Engineer: The target is a PhnB-like domain-containing protein from Alcanivorax: MSEVRLNPYLNFPGNCRDAFDFYAGVLQAEISFLITMGESPMANEVPAESHHHICHVCLEGEGIVLMGSDCPPETYEKPQGTIINVQAETTERAEAIFAALSDGGEIRMPMEETFWAKRFGMCIDRFGVPWMLNCDKPMP

The starting antibody Fv, numbered sequentially along each chain, is: VH: QVQLVQSGAEVKKPGASVKVSCKAFGYTFTNYLMHWVRQAPGQGLEWVGWINPNSGLARYAQKFQGRVTMTRDTSISTAYMELSRLRSDDTAVYYCARRDTESGALETSWGQGTMVTVSS VL: DIQMTQSPSSVSASVGDRVTIACQASQYIGFNFNWYQQRPGKAPQLLIYKMFLPQSGVPSRFSGSGSGTDFTLTINSLQPEDFATYYCQQYKNLRFTFGGGTKLEIK

The two are predicted to dock like this:
């Protein structure tokens, strides 16, 4: 049994639900837990228009745990200096994930072969989250 | 309106296999996990496992690992549960039930149940 | 798998009584916890989800509480329709486990 687990926790300015629905489809993973502000103990402390915002969500798949929440839009800061790395087993899978993540976003490095990877690419998705894709080369 | 319709009762001998079907109506079949839960006569509920109808990925309770296989046919919105090497203590009603992602629970209508009787 | 220990296995009570039913998880599960009601000859129905949230249509006399490992269903002022079997259920990491059930019978 692992004593410590490490996973990304993402913040959004009110669109966390849309982001996690998107990630679930792209990564073929499942939302294992979701609670809104209106369902939470904080319901009486937030405006009614914020009750649909995500207090906490967890996405789980094979080798995947991703978590997130909404924050007040005025306190939101886009992620910088941190990139989520996705390891894919095939070039077809890597290309498909990268195409989906980068659609409506910004490509930083197009998906290409490098000296370490059959495919490598970097993008910022439509929600402002930075990603990289790796499909490893076989070991020599 | 969500509805789950299961195949009819089965009588089997020990050592045989059984395959129960669950046809889904009133929602997009591939968008929700389908769970299987059984209940022996006079006993409590026991989780068997789930299948993701979109990917075909399944997960089973440890007790059933190696004896159960869950599959689906998305063209007819139908999930299947096959249990092999049947024993008399596998006698139970087997239910299918859809997981609601919002609540995390089996809140929609459950299937009507399929009685599987294992007797020598 | 995570074990759910439910107690008592049965309880006899009268209409108007207050009843509590308990469940204990073998490890921390947080809010990944539900209560179901099953009437004789029927499939189970969701009663309480995320430990404390009532499902739509559930009377206010039902309430859930817990501490991440220890959970309680409370029924205030029992009604005739409440005589049923109750099951707790955990779903941490998308692996379900039910408690053994509590049969609530009329005294």
């Amino acid at each position: 049994m692992s004593e410590v687990r490490l996973n990304p926790y993402l913040n959004f300015p009110g669109n966390c639900r849309d982001a996690f629905d998107f990630y679930a489809g792209v990564l073929q993973a499942e939302i294992s837990f979701l609670i809104t502000m209106g369902e939470s103990p904080m319901a009486n402390e937030v405006p009614a228009e914020s009750h649909h915002h995500i207090c906490h969500v967890c996405l789980e798949g094979e080798g995947i745990v991703l978590m997130g929440s909404d924050c007040p839009p005025e306190t939101y800061e886009k992620p910088q200096g941190t990139i989520i790395n996705v390891q894919a087993e095939t070039t077809e899978r890597a290309e498909a994930i990268f195409a989906a993540l980068s659609d409506g976003g910004e490509i930083r490095m197009p998906m290409e072969e490098t000296f370490w990877a059959k495919r490598f690419g970097m993008c910022i998705d439509r929600f402002g989250v930075p990603w990289m894709l790796n499909c490893d080369k076989p070991m020599p | 309106q969500v509805q789950l319709v299961q195949s009819g009762a089965e009588v089997k001998k020990p050592g045989a296999s059984v395959k129960v079907s669950c046809k889904a109506f009133g929602y997009t079949f591939t968008n929700y996990l389908m769970h299987w839960v059984r209940q022996a006569p006079g006993q409590g509920l026991e989780w068997v496992g789930w299948i993701n109808p979109n990917s075909g990925l399944a997960r089973y309770a440890q007790k059933f690992q190696g004896r159960v296989t869950m599959t689906r046919d998305t063209s007819i919105s139908t999930a299947y549960m096959e249990l092999s090497r049947l024993r008399s203590d596998d006698t139970a009603v087997y239910y299918c039930a859809r997981r609601d992602t919002e609540s995390g629970a089996l809140e929609t209508s459950w299937g009507q149940g399929t009685m599987v009787t294992v007797s020598s | 798998d995570i074990q759910m220990t439910q107690s008592p296995s049965s309880v006899s009570a009268s209409v108007g009584d207050r009843v509590t039913i308990a469940c204990q998880a073998s490890q921390y599960i947080g809010f990944n916890f539900n209560w179901y009601q099953q009437r004789p000859g029927k499939a189970p129905q969701l009663l309480i989800y995320k430990m404390f949230l009532p499902q739509s249509g559930v009377p206010s006399r039902f309430s859930g509480s817990g501490s991440g490992t220890d959970f309680t269903l409370t029924i205030n002022s029992l009604q005739p329709e409440d005589f049923a079997t109750y099951y707790c259920q955990q779903y941490k990491n998308l692996r379900f486990t039910f408690g053994g059930g509590t049969k609530l019978e009329i005294k």

Analyst: None of these binders has been made or assayed, so every structure and binding effect is a prediction.

Engineer: The first trial is light Y49R. This framework tyrosine just grazes target Glu39. What does arginine do there?

Analyst: It is predicted to be very harmful, and the antibody can no longer be placed reliably on the target. A positive charge near a glutamate looks attractive, but the tyrosine may support neighbouring light Lys50, which already pairs with Glu39.

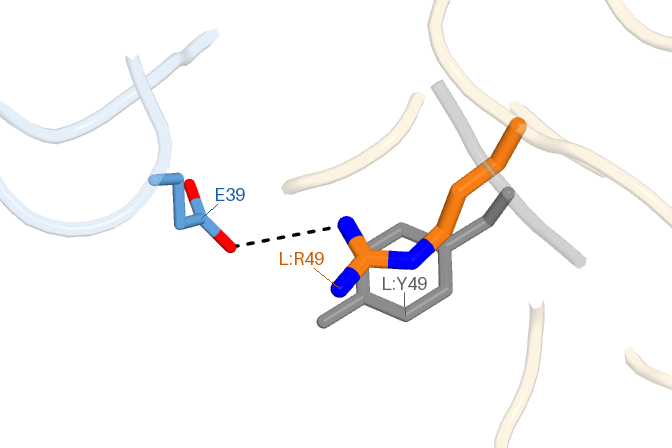
Light Y49R beside target Glu39, with the old side chain gray, the new one orange and target residues blue. In every panel, a dashed line is a polar contact in that particular model; the text goes by what most predictions agree on, which may be fewer bonds.

Engineer: Heavy Glu102, in CDR-H3, forms a salt bridge with target Arg17 but lies near the like charge of target Glu39. What about E102L?

Analyst: The prediction is severe harm, with no dependable binding mode. Leucine removes both the repulsion and the salt bridge, and the bridge probably matters more.

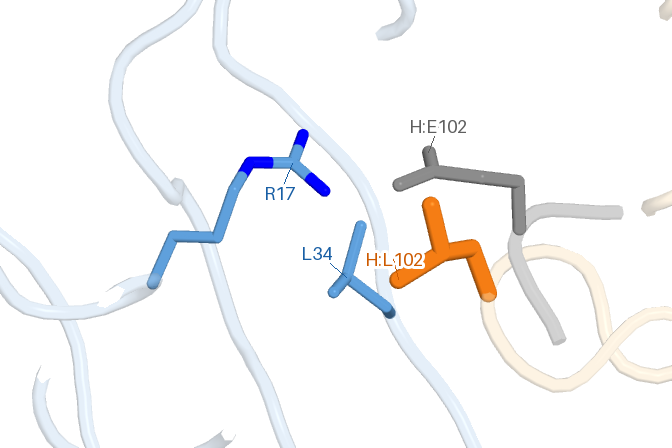
Heavy E102L, overlaid on the incumbent's pose, with target Arg17 and Leu34.

Engineer: Next is heavy L33I/light N93D. Leu33 in CDR-H1 rests against target Glu30, while Asn93 in CDR-L3 brushes target Glu60.

Analyst: Together they are predicted to be strongly harmful, leaving the complex uncertain. Aspartate might repel Glu60, or the beta-branched isoleucine might fit poorly. This trial cannot separate the two.

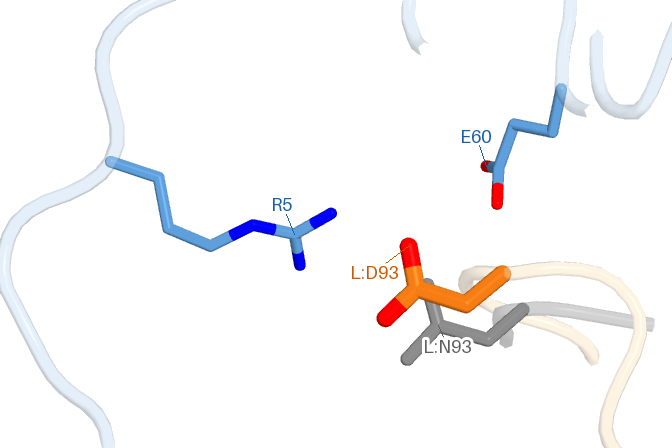
Light N93D with target Arg5 and Glu60.

Engineer: How does heavy L57I/light Y91Q fare? Leu57 in CDR-H2 hardly reaches target Glu62, and Tyr91 in CDR-L3 skims target Ser32 and Phe33.

Analyst: The pair is predicted to be harmless but no improvement, so the starting design remains the incumbent. Heavy Ile57 grazes target Gln28, and light Gln91 makes no consistent contact. Elsewhere, light Phe31 gains contact with target Ile35 and Pro41, and light Asn93 hydrogen-bonds to target Glu60. Those gains may offset the loss of the tyrosine ring.

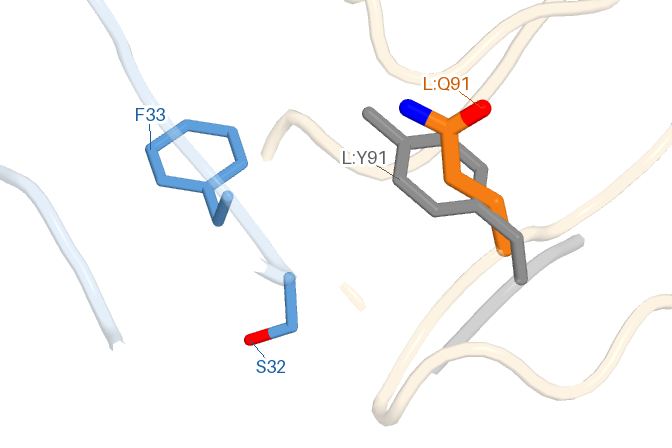
Light Y91Q with target Ser32 and Phe33.

Engineer: Light Phe31 in CDR-L1 lies against target Phe33. What happens with F31M?

Analyst: That mutation is predicted to be very harmful, and no trustworthy pose emerges. Methionine is hydrophobic but flexible, so this patch may need the broad, rigid face of an aromatic ring.

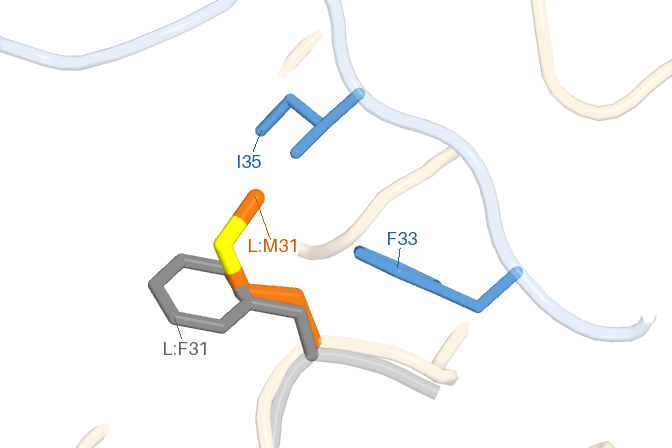
Light F31M, overlaid on the incumbent's pose, with target Phe33 and Ile35.

Engineer: Back to light Tyr49 and its faint contact with target Glu39. How about Y49I?

Analyst: Isoleucine is also predicted to be highly harmful, with the antibody's placement unresolved. So slight a contact doesn't explain the loss. Since charged and aliphatic replacements both suffer, the tyrosine may help shape the surrounding loops.

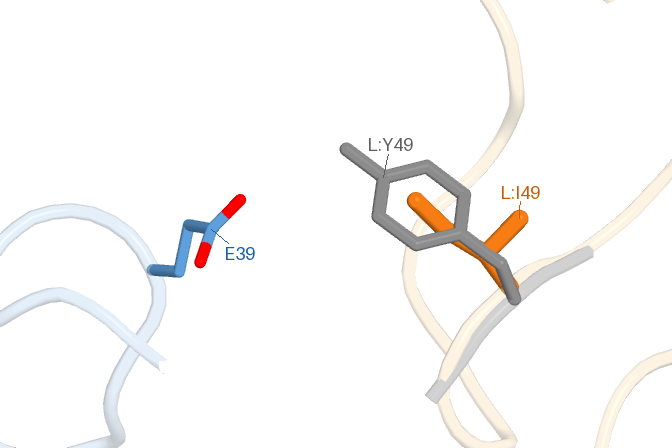
Light Y49I, overlaid on the incumbent's pose, with target Glu39.

Engineer: Heavy E102Q puts an amide in place of the acid that pairs with target Arg17 and sits near target Glu39. What follows?

Analyst: A large harmful effect is predicted, and the binding mode becomes uncertain. Glutamine keeps roughly the same shape and can still hydrogen-bond, which points to the negative charge as the important feature.

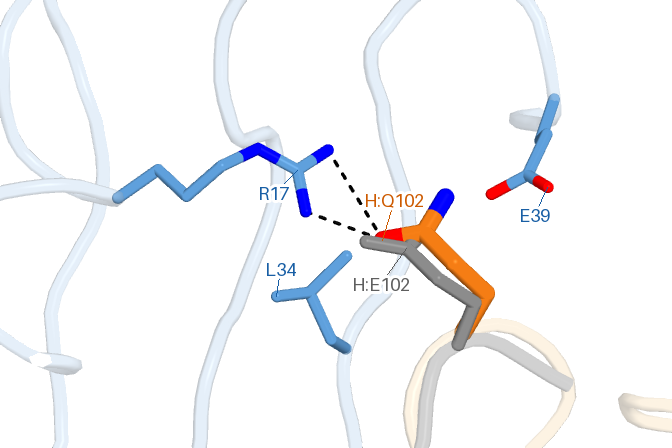
Heavy E102Q with target Arg17, Leu34 and Glu39.

Engineer: Consider light Y49H/K50Y. Tyr49 brushes target Glu39, while Lys50 in CDR-L2 forms a salt bridge with it and hydrogen-bonds to the backbone of target Leu34.

Analyst: This combination is predicted to be severely harmful and yields no reliable complex. Tyrosine cannot supply the lysine's charge, a plausible cause. However, other replacements of light Tyr49 are damaging alone, so the loss can't be assigned to K50Y.

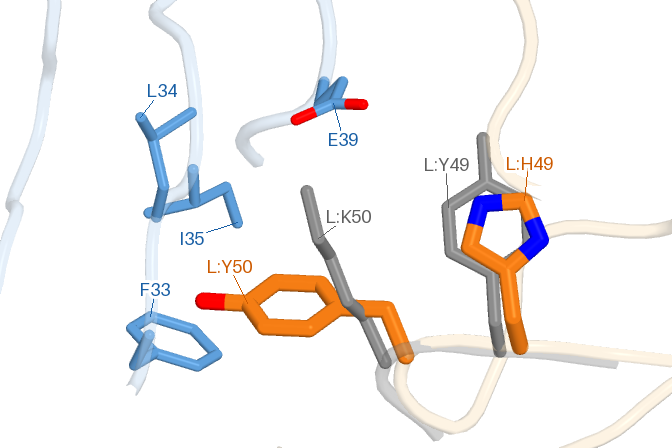
Light Y49H/K50Y, overlaid on the incumbent's pose, with target Phe33, Leu34, Ile35 and Glu39.

Engineer: Light Asn32 in CDR-L1 makes marginal contact with target Ser32 and Phe33. What does N32A do?

Analyst: It is predicted to be helpful, and this design becomes the incumbent. Light Ala32 nestles against target Phe33, light Phe31 now reaches target Pro41, and light Lys50 adds close packing with target Glu39. A small nonpolar side chain probably suits the target's ring better than an amide and lets the neighbouring residues settle closer.

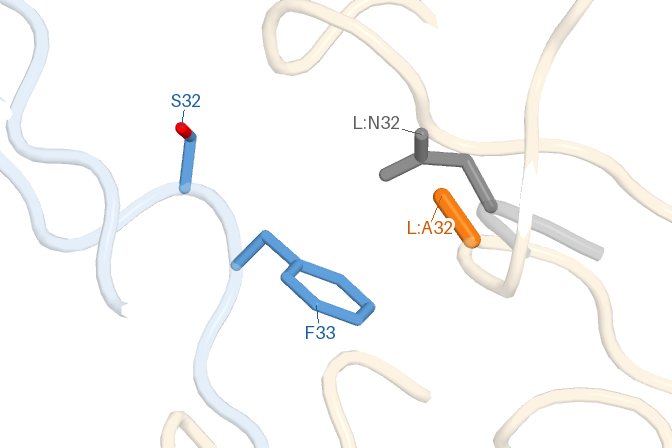
Light N32A with target Ser32 and Phe33.

Engineer: With light N32A carried forward, the next trial is heavy L57I/light F31I. Leu57 grazes target Glu62, and Phe31 now lies across target Phe33, Ile35 and Pro41.

Analyst: These mutations are predicted to be very harmful together, and the pose is no longer well defined. Losing the ring is the likelier cause, given F31M and the earlier neutral pair containing L57I, though neither mutation is isolated here.

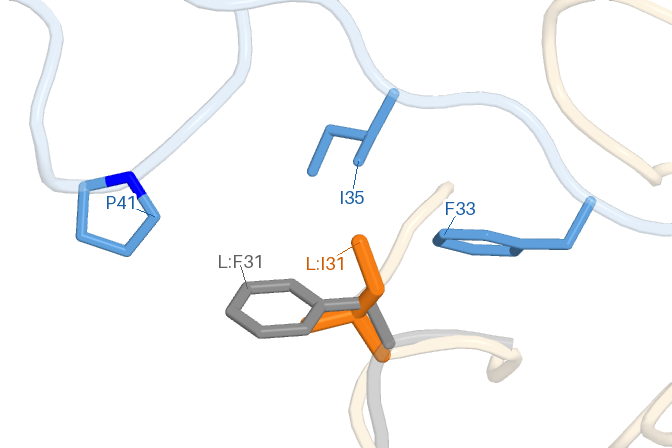
Light F31I, overlaid on the incumbent's pose, with target Phe33, Ile35 and Pro41.

Engineer: What about heavy L33N, where the leucine leans on target Glu30?

Analyst: It is predicted to be harmless, about level with the incumbent, and is not kept. Heavy Asn33 hydrogen-bonds to Glu30, and heavy Trp50 comes to rest against the same target residue. These contacts seem to compensate for the leucine's packing.

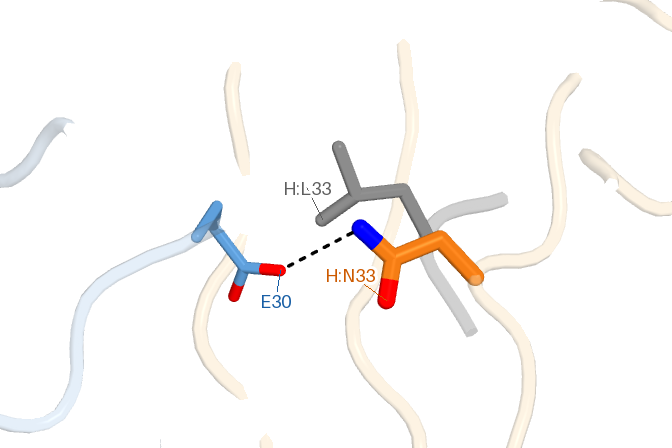
Heavy L33N with target Glu30.

Engineer: Heavy E102W puts an indole where the glutamate pairs with target Arg17. How does it compare?

Analyst: Tryptophan is predicted to be markedly harmful, with no convincing bound arrangement. Bulk may contribute, but the missing charge is the explanation it shares with leucine and glutamine.

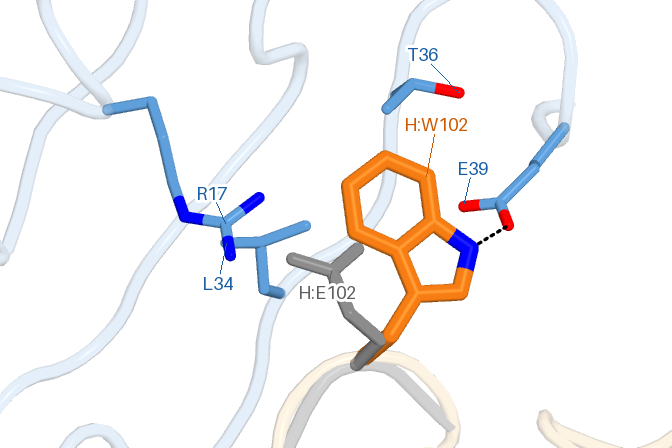
Heavy E102W with target Arg17, Leu34, Thr36 and Glu39.

Engineer: And heavy E102D, which shortens that partner of target Arg17 by one carbon?

Analyst: That one is predicted to be harmless, without a real gain, so the incumbent keeps glutamate. Heavy Asp102 retains the salt bridge to Arg17. Charge appears to matter more here than exact reach.

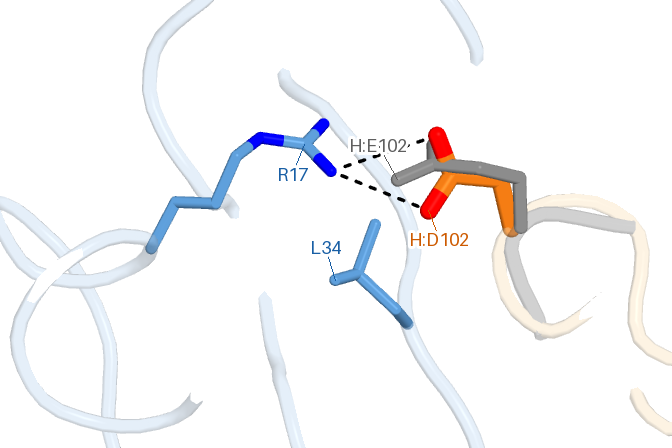
Heavy E102D with target Arg17 and Leu34.

Engineer: Next is heavy L57R/light G30F. Leu57 only brushes target Glu62, and Gly30 in CDR-L1 has no consistent contact with the target.

Analyst: The pair is predicted to be helpful, and both mutations enter the incumbent. Heavy Arg57 forms salt bridges with target Glu30 and Glu62 and lies against target Gly61. Light Phe30 meets target Phe33, while heavy Trp50 gains contact with target Glu30. A long cation plausibly suits the acidic patch, and another ring the hydrophobic one, but neither mutation can be credited alone.

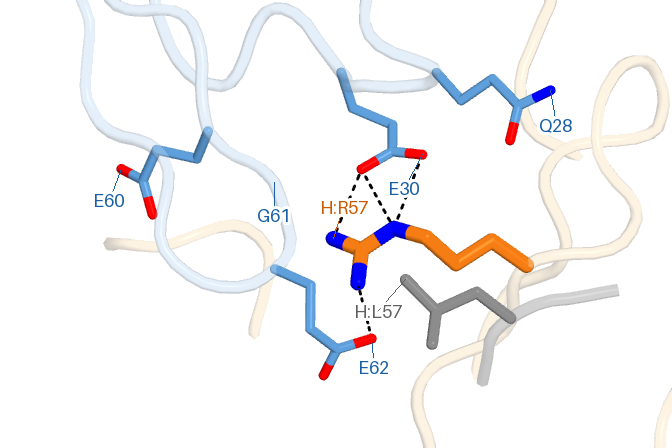
Heavy L57R with target Gln28, Glu30, Glu60, Gly61 and Glu62.

Engineer: Which design is best overall?

Analyst: The one carrying heavy L57R and light G30F/N32A. It is predicted to be far better than the start, with moderate confidence in the modelled interface. Its sequence is: VH: QVQLVQSGAEVKKPGASVKVSCKAFGYTFTNYLMHWVRQAPGQGLEWVGWINPNSGRARYAQKFQGRVTMTRDTSISTAYMELSRLRSDDTAVYYCARRDTESGALETSWGQGTMVTVSS VL: DIQMTQSPSSVSASVGDRVTIACQASQYIFFAFNWYQQRPGKAPQLLIYKMFLPQSGVPSRFSGSGSGTDFTLTINSLQPEDFATYYCQQYKNLRFTFGGGTKLEIK

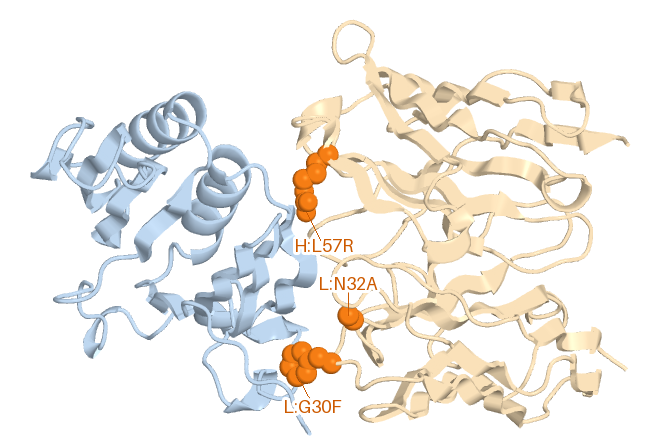
The whole final complex, with the target pale blue, the binder pale orange and side chains that differ from the start as orange spheres.

Engineer: What does this target want from a binder?

Analyst: The predictions favor a binder that follows the target strand from Glu30 to Ile35, with nonpolar packing at Phe33 and complementary charges around it. Heavy Arg99 hydrogen-bonds to the backbone of target Ile31 and Ser32, while heavy Thr101 and light Leu94 rest along the same strand. Target Phe33 is surrounded by light Phe30, Phe31, Ala32 and Tyr91, where the clearest preferences are a ring at 31 and a small side chain at 32.

For charge, they favor an acid at heavy 102 facing target Arg17. Light Lys50 facing target Glu39 and heavy Arg57 facing target Glu30 and Glu62 also look favorable, though that evidence comes from paired mutations. Target Glu30 further meets heavy Trp50 and Asn52, and accepts either leucine or asparagine at heavy 33.

The predictions argue against neutralizing heavy 102, trading light Phe31 for a nonaromatic side chain, or replacing light Tyr49, however little it touches the target.